The surface this binder covers is a mostly helical patch, where a tryptophan, two methionines and a leucine lie among arginines, lysines and glutamates. It belongs to 3-dehydroquinate dehydratase, a shikimate pathway enzyme, from unclassified Candidatus Altiarchaeales.

The target sequence is: MICVPITEDNVEDAVKTANSIDCDIVEIRLDYLEDASKIDFLAKIKKPKIATCMPKWEGGRFGGGEEERIDILLSAIDFCQYVSIELGTSEKLRGDVVKKAKEKGVKVIVSYHDFKSTPSRDEIIKILKDEETAGADIAKAAFIPESASDVRKIMSVIGDKHIWIPVIVIAMGELGRMSRARSLLMGSYLTFASSGKGKESAPGQMSVQEIRETLKWLKK

The starting design, a 67-residue minibinder, is: GRAELQALIEEVKALIMQAIEKVRNSGDEDANADVDRKDYFILQLFASLDNAEGLRELIRQIKAFLQ

A model of the two together, with the target as the first chain:
């Protein structure tokens, strides 16, 4: 699946943009909204949705307290097919999100981002296993590679026999651009793409069109 | 003009297909440098869609790789 993060600062533009994009799924970045208290707009978005509210301490824009951030996610669960929560969120607050998501039949993505480096392969596997233990339905990890060898190390965990759930594995930055398409062929659950040039929500994102063209090249 | 640009784009696409085929047909002797260079060509196509000189340079680079 190709997912597009929606990073509008108001609900009207978020609905308009989310309904106009040709992709499989959208991620609603609630941390980009000036006022995230207006959650019922999610019902107007027709595509499958991931509710995400990233804190500043993991590269997001949400500037409020953790309890407020989690209350927003809890409210969003009633309107979405997926919810995203960080491995680094307190066990109690993350547990609240996982519990409600399970009760509502909403899939949980537990995520980890390292914007500085790539750890060892064993450490990446441990992160994904910790996410599974934390209640993930889908385990997500994203890292900044320093070399092509780092990109191959990151991608190598896709399909690892120690991980029993679907994974989303991302090599960020310019070095990781091609891997954002290649990871889908390797079995990653989805990839994040921009809606166009200059709309990237993370370093090294390809556009939806670039991913589709790259997939055509790689399948031949 | 636009017609020249489109012709250069189609030539680059054809050469990238040959580069992909070359890497795939090398079999178990998979060289990371050759895979990385193929990936570079695809990314340079995306960066050069409106730059005829960039596309001509890319053509020269891919032809050298295919030798």
């Amino acid at each position: 699946m190709i997912c597009v993060p929606i990073t509008e600062d108001n609900v009207e533009d978020a609905v308009k943009t989310a309904n106009s994009i040709d992709c499989d799924i959208v991620e609603i970045r609630l941390d980009y909204l000036e006022d995230a208290s207006k959650i019922d707009f999610l019902a107007k978005i027709k595509k499958p949705k991931i509710a995400t509210c990233m804190p500043k301490w993991e590269g997001g824009r949400f500037g409020g307290g953790e309890e407020e951030r989690i209350d927003i996610l809890l409210s969003a669960i009633d309107f979405c097919q997926y919810v995203s929560i960080e491995l680094g969120t307190s066990e109690k607050l993350r547990g609240d999100v996982v519990k409600k998501a399970k009760e509502k039949g909403v899939k949980v993505i537990v995520s980890y981002h390292d914007f500085k480096s790539t750890p060892s392969r064993d450490e990446i596997i441990k992160i994904l296993k910790d996410e599974e233990t934390a209640g993930a339905d889908i385990a997500k990890a994203a890292f900044i590679p320093e070399s092509a060898s780092d990109v191959r190390k990151i991608m190598s965990v896709i399909g690892d026999k120690h991980i029993w759930i679907p994974v989303i594995v991302i090599a960020m930055g310019e070095l990781g651009r091609m891997s954002r398409a290649r990871s889908l062929l390797m079995g990653s659950y989805l990839t994040f793409a921009s809606s166009g040039k200059g709309k990237e929500s993370a370093p090294g994102q390809m556009s939806v069109q670039e991913i589709r063209e790259t997939l055509k090249w790689l399948k031949k | 003009g636009r017609a020249e640009l489109q012709a250069l784009i189609e030539e680059v696409k054809a050469l990238i297909m040959q580069a992909i085929e070359k890497v795939r047909n090398s079999g178990d002797e998979d060289a990371n440098a050759d895979v990385d260079r193929k990936d570079y060509f695809i990314l340079q196509l995306f960066a050069s869609l409106d730059n005829a000189e960039g596309l001509r340079e890319l053509i020269r680079q891919i032809k050298a790789f295919l030798q």

Every structure and outcome here comes from computational prediction, and none from a measurement at the bench. The binder meets the target through its first and second helices. Each variant is built on, and compared with, the best design so far, called the template. Residues with two-digit numbers belong to the binder, and those with three-digit numbers to the target.

The first variant combines I20→W and D36→Y. On helix 1, I20 rests against the target's W217, while on helix 2, D36 forms a salt bridge with R152. The pair is computed to be unfavorable. The binder cannot be placed reliably, so its new contacts are unknown. Crowding by the larger rings or loss of the charge pair could be responsible.

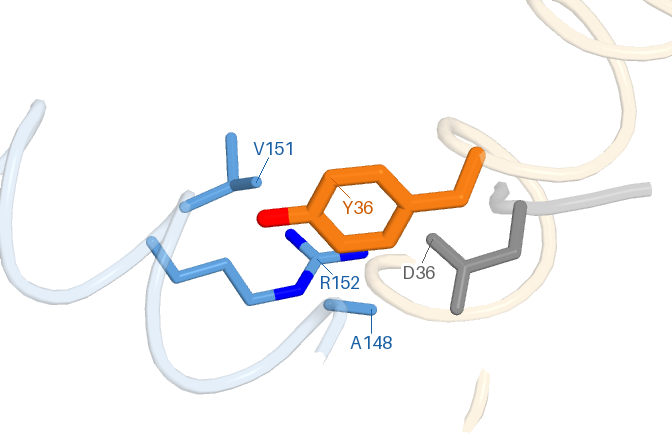
D36→Y is overlaid on the template's pose near A148, V151 and R152, with the old side chain gray, the new one orange and target residues blue. These views use one predicted model apiece and draw its polar contacts as dashes; only those that persist from model to model count as bonds in the text.

Next come N32→L and D39→N, both on helix 2. N32 lies against R152, and D39 touches M178 while pairing with R182. This variant is expected to be a weaker binder, and its position on the target is again uncertain. Removing polar or charged partners from two arginines is a plausible cause, though the effects cannot be separated here.

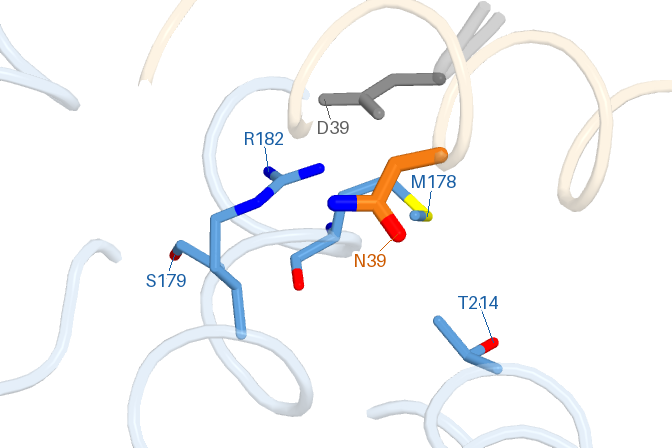
D39→N is overlaid on the template's pose beside the target's M178, S179, R182 and T214.

The substitution M17→P replaces a helix 1 methionine that contacts W217 and K220. It is computed to be favorable, and the variant becomes the template. P17 keeps only the contact with W217. The contacts do not explain the gain, especially since proline lacks a backbone amide hydrogen and usually disturbs a helix.

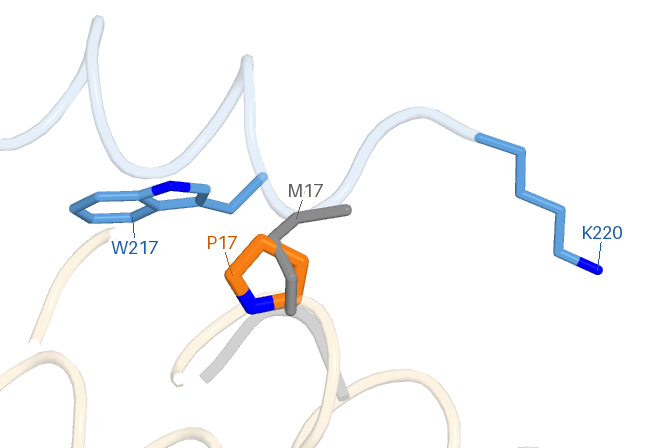
M17→P is shown with the target's W217 and K220.

D39→N now appears alone, altering the aspartate that touches M178 and bridges to R182. The result is expected to be a much weaker binder, with no dependable placement on the target. Asparagine has nearly the shape of aspartate but no charge, so the comparison suggests that the negative charge facing R182 matters.

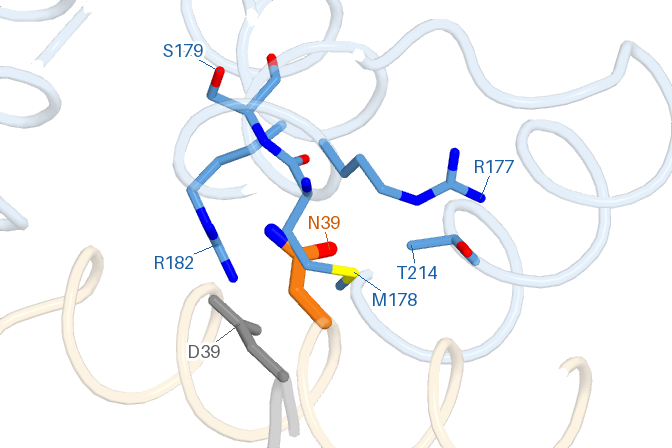
D39→N is overlaid on the template's pose among the target's R177, M178, S179, R182 and T214.

The following variant joins I20→V with V35→E. I20 sits against W217, whereas V35, on helix 2, has no consistent partner on the target. Together they are computed to be favorable, and both are carried forward. The smaller V20 still reaches W217, and E35 forms a salt bridge with R182. The binder's N32 and D36 also recover contacts with R152 that the template lacks. The added charge pair is an appealing explanation, but the valine may contribute too.

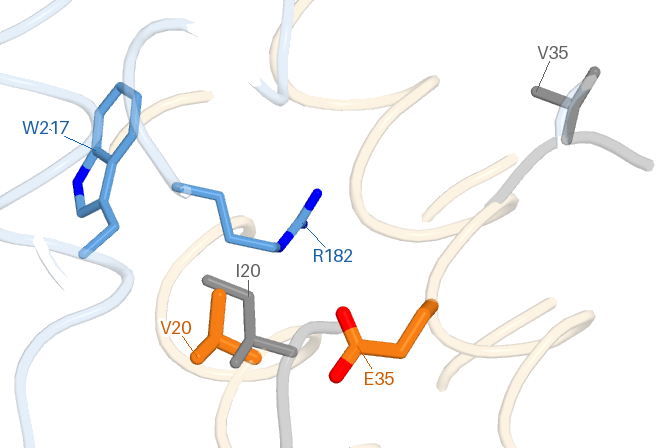
I20→V and V35→E are shown with the target's W217 and R182.

R24→E and Q44→K are then made together. R24, on helix 1, hydrogen bonds to the backbone of L218 and K220 and leans on K220, while Q44, on helix 2, makes no lasting target contact. A weaker binder is expected, so the template stays. E24 only grazes L218, and K44 finds no steady partner. Arginine can donate hydrogen bonds to backbone carbonyls and glutamate cannot, which makes position 24 the likelier cause, although it is not tested alone.

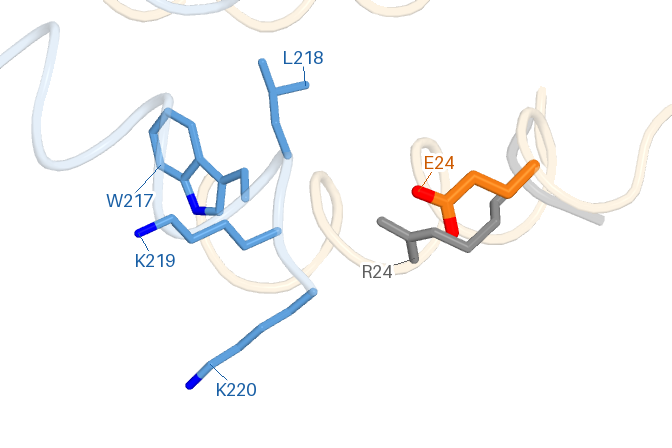
R24→E is shown beside the target's W217, L218, K219 and K220.

L45→Y changes a helix 2 leucine that lies against W217. The substitution is computed to be favorable and enters the template. Y45 contacts the same tryptophan, while a salt bridge between the binder's K13 and the target's E213 disappears. A broad aromatic ring may fit the tryptophan well enough to outweigh that loss.

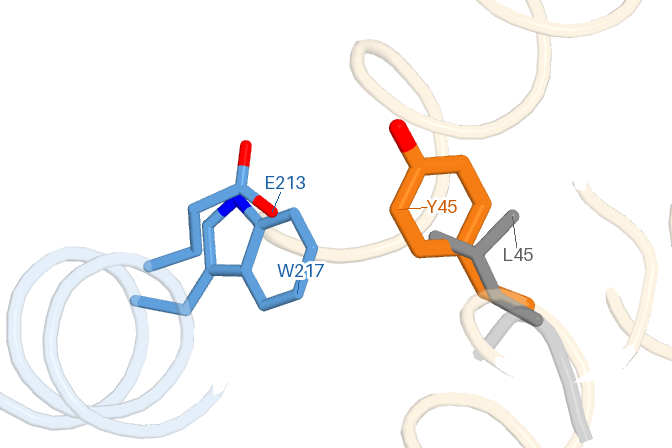
L45→Y is shown with the target's E213 and W217.

D39→N returns on this template, where D39 still contacts M178 and pairs with R182. It is computed to be unfavorable. This time the binder holds a definite position, with N39 touching M178 but forming no salt bridge. Even with E35 nearby, R182 appears to prefer a charged partner at position 39.

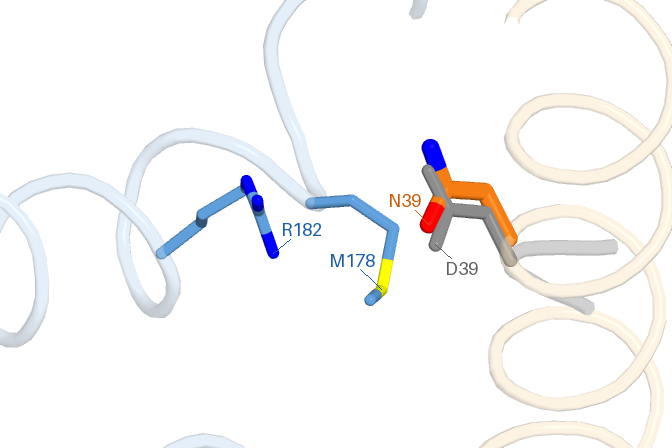
D39→N is shown with the target's M178 and R182.

K38→H replaces a helix 2 lysine that rests on L218 and holds its positive charge close to that of R182. The variant is expected to be a weaker binder. H38 makes only glancing contact with either residue. A mostly neutral histidine should ease the repulsion, so relieving it is apparently not enough in itself, and the short, rigid ring may fit this spot poorly.

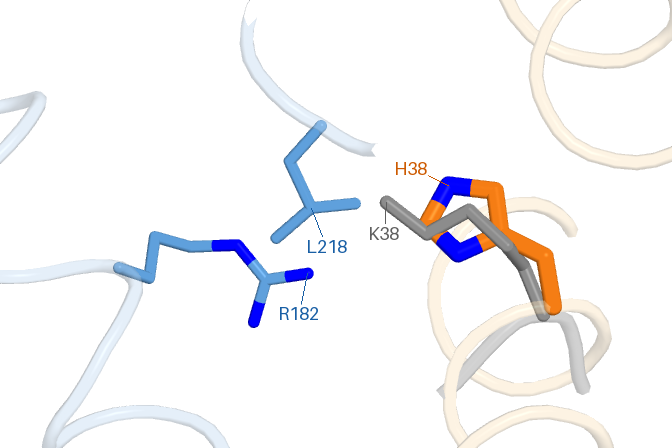
K38→H is shown with the target's R182 and L218.

E35→D and L43→A shorten two side chains on helix 2. E35 bridges to R182, and L43 lies across R177 and M178. The combination is computed to be strongly unfavorable. D35 scarcely reaches R182, and A43 retains only M178. Elsewhere the binder's F46 loses M206, while I42 picks up T214. Lost reach and lost nonpolar surface probably loosen the interface, in unknown proportions.

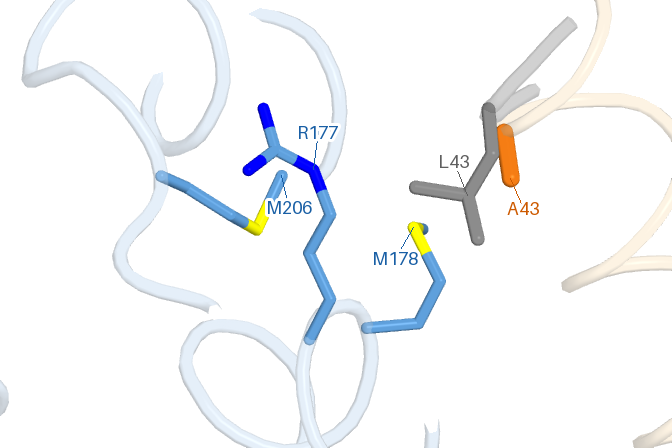
L43→A is shown with the target's R177, M178 and M206.

K38→R revisits the lysine that touches L218 and sits near R182. This variant is expected to be a stronger binder and becomes the template. R38 keeps both the L218 contact and the like charge beside R182, and the binder's E35 loses its salt bridge to that arginine. Nothing in these contacts accounts for the improvement.

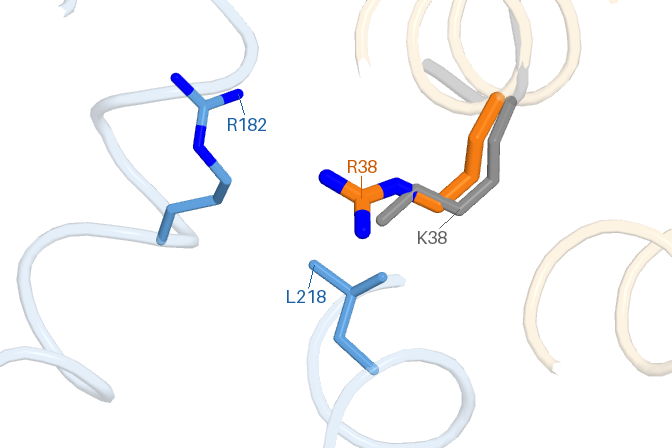
K38→R is shown with the target's R182 and L218.

Another variant pairs N32→D with R38→L. N32 lies against R152 and hydrogen bonds to it, with one bond involving the backbone, while R38 contacts L218 near R182. The pair is computed to be favorable, and both substitutions are kept. D32 preserves the close contact and the backbone hydrogen bond and adds a salt bridge to R152. L38 only brushes R182 and L218, E35 settles against R182 and regains its salt bridge, and V20 loses a contact with L218. Better charge matching with both target arginines is the likely reason, though neither substitution can claim it alone.

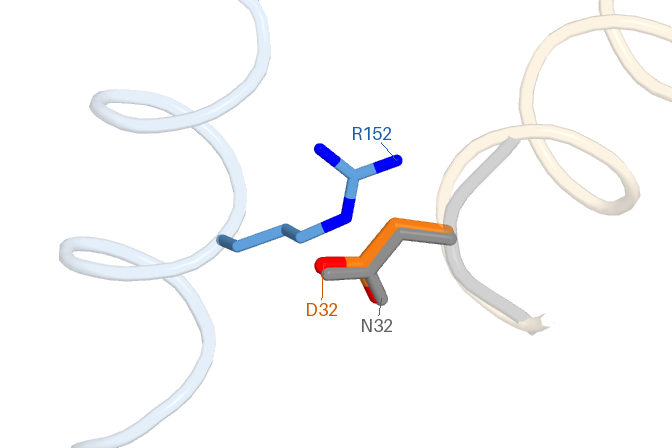
N32→D is shown with the target's R152.

V20→W and L38→Y place aromatic rings where V20 contacts W217 and L38 lightly touches R182 and L218. The outcome is expected to be a much weaker binder. W20 meets L218 instead of W217 and hydrogen bonds to the backbone of K220, and Y38 also rests on L218. Meanwhile the binder's R24 loses its hydrogen bond to L218 and its close contact with K220. The added bulk may displace R24, a reminder that new contacts can come at the expense of existing ones.

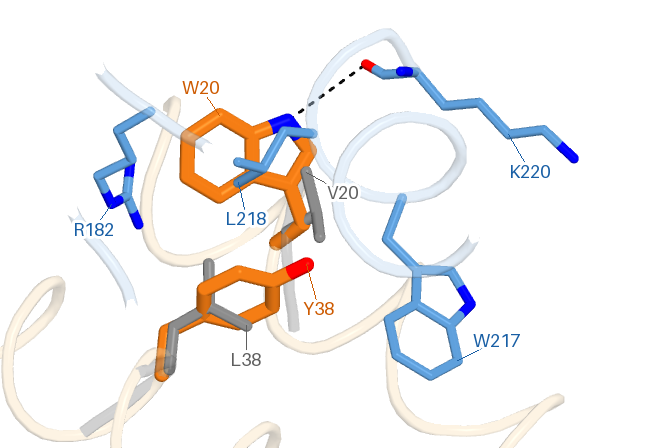
V20→W and L38→Y are shown with the target's R182, W217, L218 and K220.

D39→E adds one methylene group to the acid that touches M178 and pairs with R182. It is computed to be unfavorable. E39 keeps both interactions, so the contacts alone give no reason. Perhaps the longer, more flexible side chain must adopt a less comfortable conformation to make the same salt bridge.

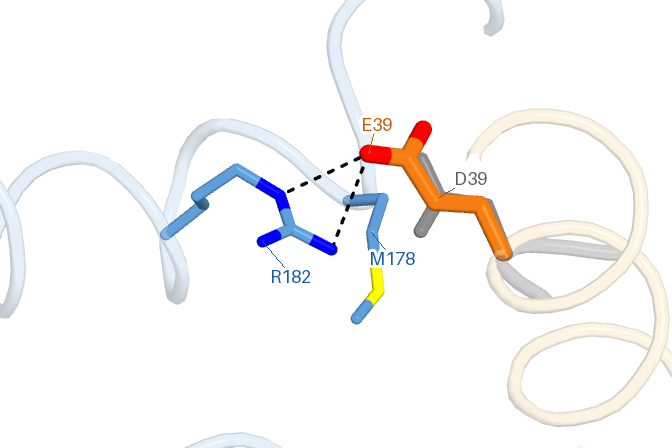
D39→E is shown with the target's M178 and R182.

K13→A and D39→V alter a helix 1 lysine that only skims E213 and W217, along with the aspartate facing M178 and R182. This variant is computed to be strongly unfavorable, and no trustworthy bound arrangement emerges. Valine cannot form a salt bridge and is a poor helix former. The earlier results at position 39 point to it, although a cost from K13→A is not excluded.

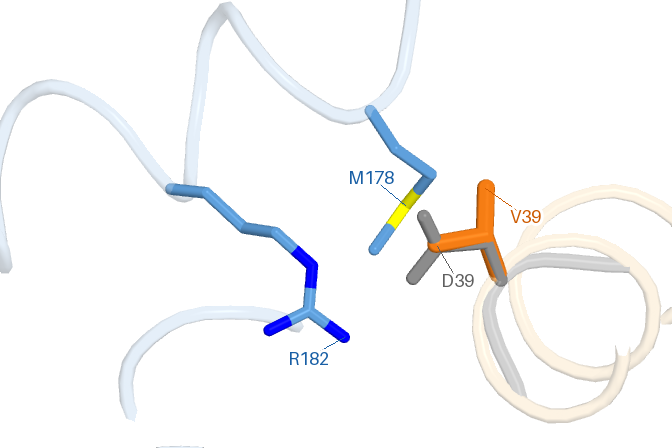
D39→V is overlaid on the template's pose beside the target's M178 and R182.

The best design overall is the template left by N32→D and R38→L. Relative to the start it carries M17→P, I20→V, N32→D, V35→E, K38→L and L45→Y. It is expected to be a much stronger binder than the starting design, and its interface is predicted with confidence.

Its sequence is: GRAELQALIEEVKALIPQAVEKVRNSGDEDADADEDRLDYFILQYFASLDNAEGLRELIRQIKAFLQ

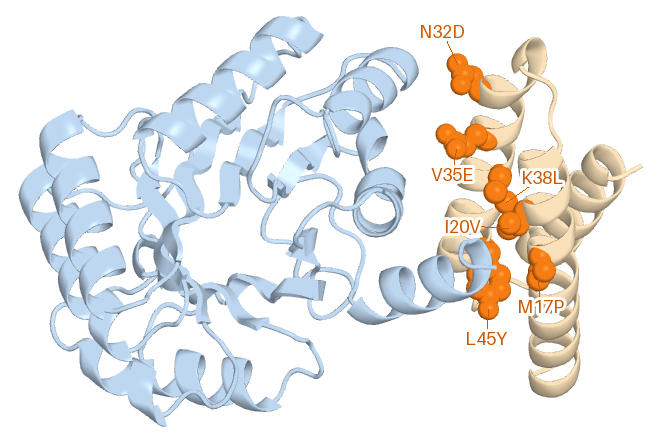
The final complex shows the target in pale blue and the binder in pale orange, with side chains that differ from the start as orange spheres.

Against this target, the predictions favor a nonpolar center with acids facing two of the arginines. The binder's I16, P17, V20, I42, Y45 and F46 gather around the target's W217, with tyrosine preferred to leucine at 45. I42 and L43 cover M178, L43 also meets R177, and F46 extends to M206, E210 and E213. D32 and D36 pair with R152, and E35 and D39 with R182. The clearest preference is for aspartate at 39, where both charge and length seem to count. Arginine at 24 supplies a hydrogen bond to the target's backbone. Position 38 follows no simple rule: arginine is favored over lysine, and leucine does well in company with D32.

The predictions disfavor neutralizing or lengthening D39 and placing histidine at 38. With less certainty, because the evidence comes from paired substitutions, they also argue against tryptophan at 20, tyrosine at 36 or 38, an acid at 24, and shorter side chains at 35 and 43.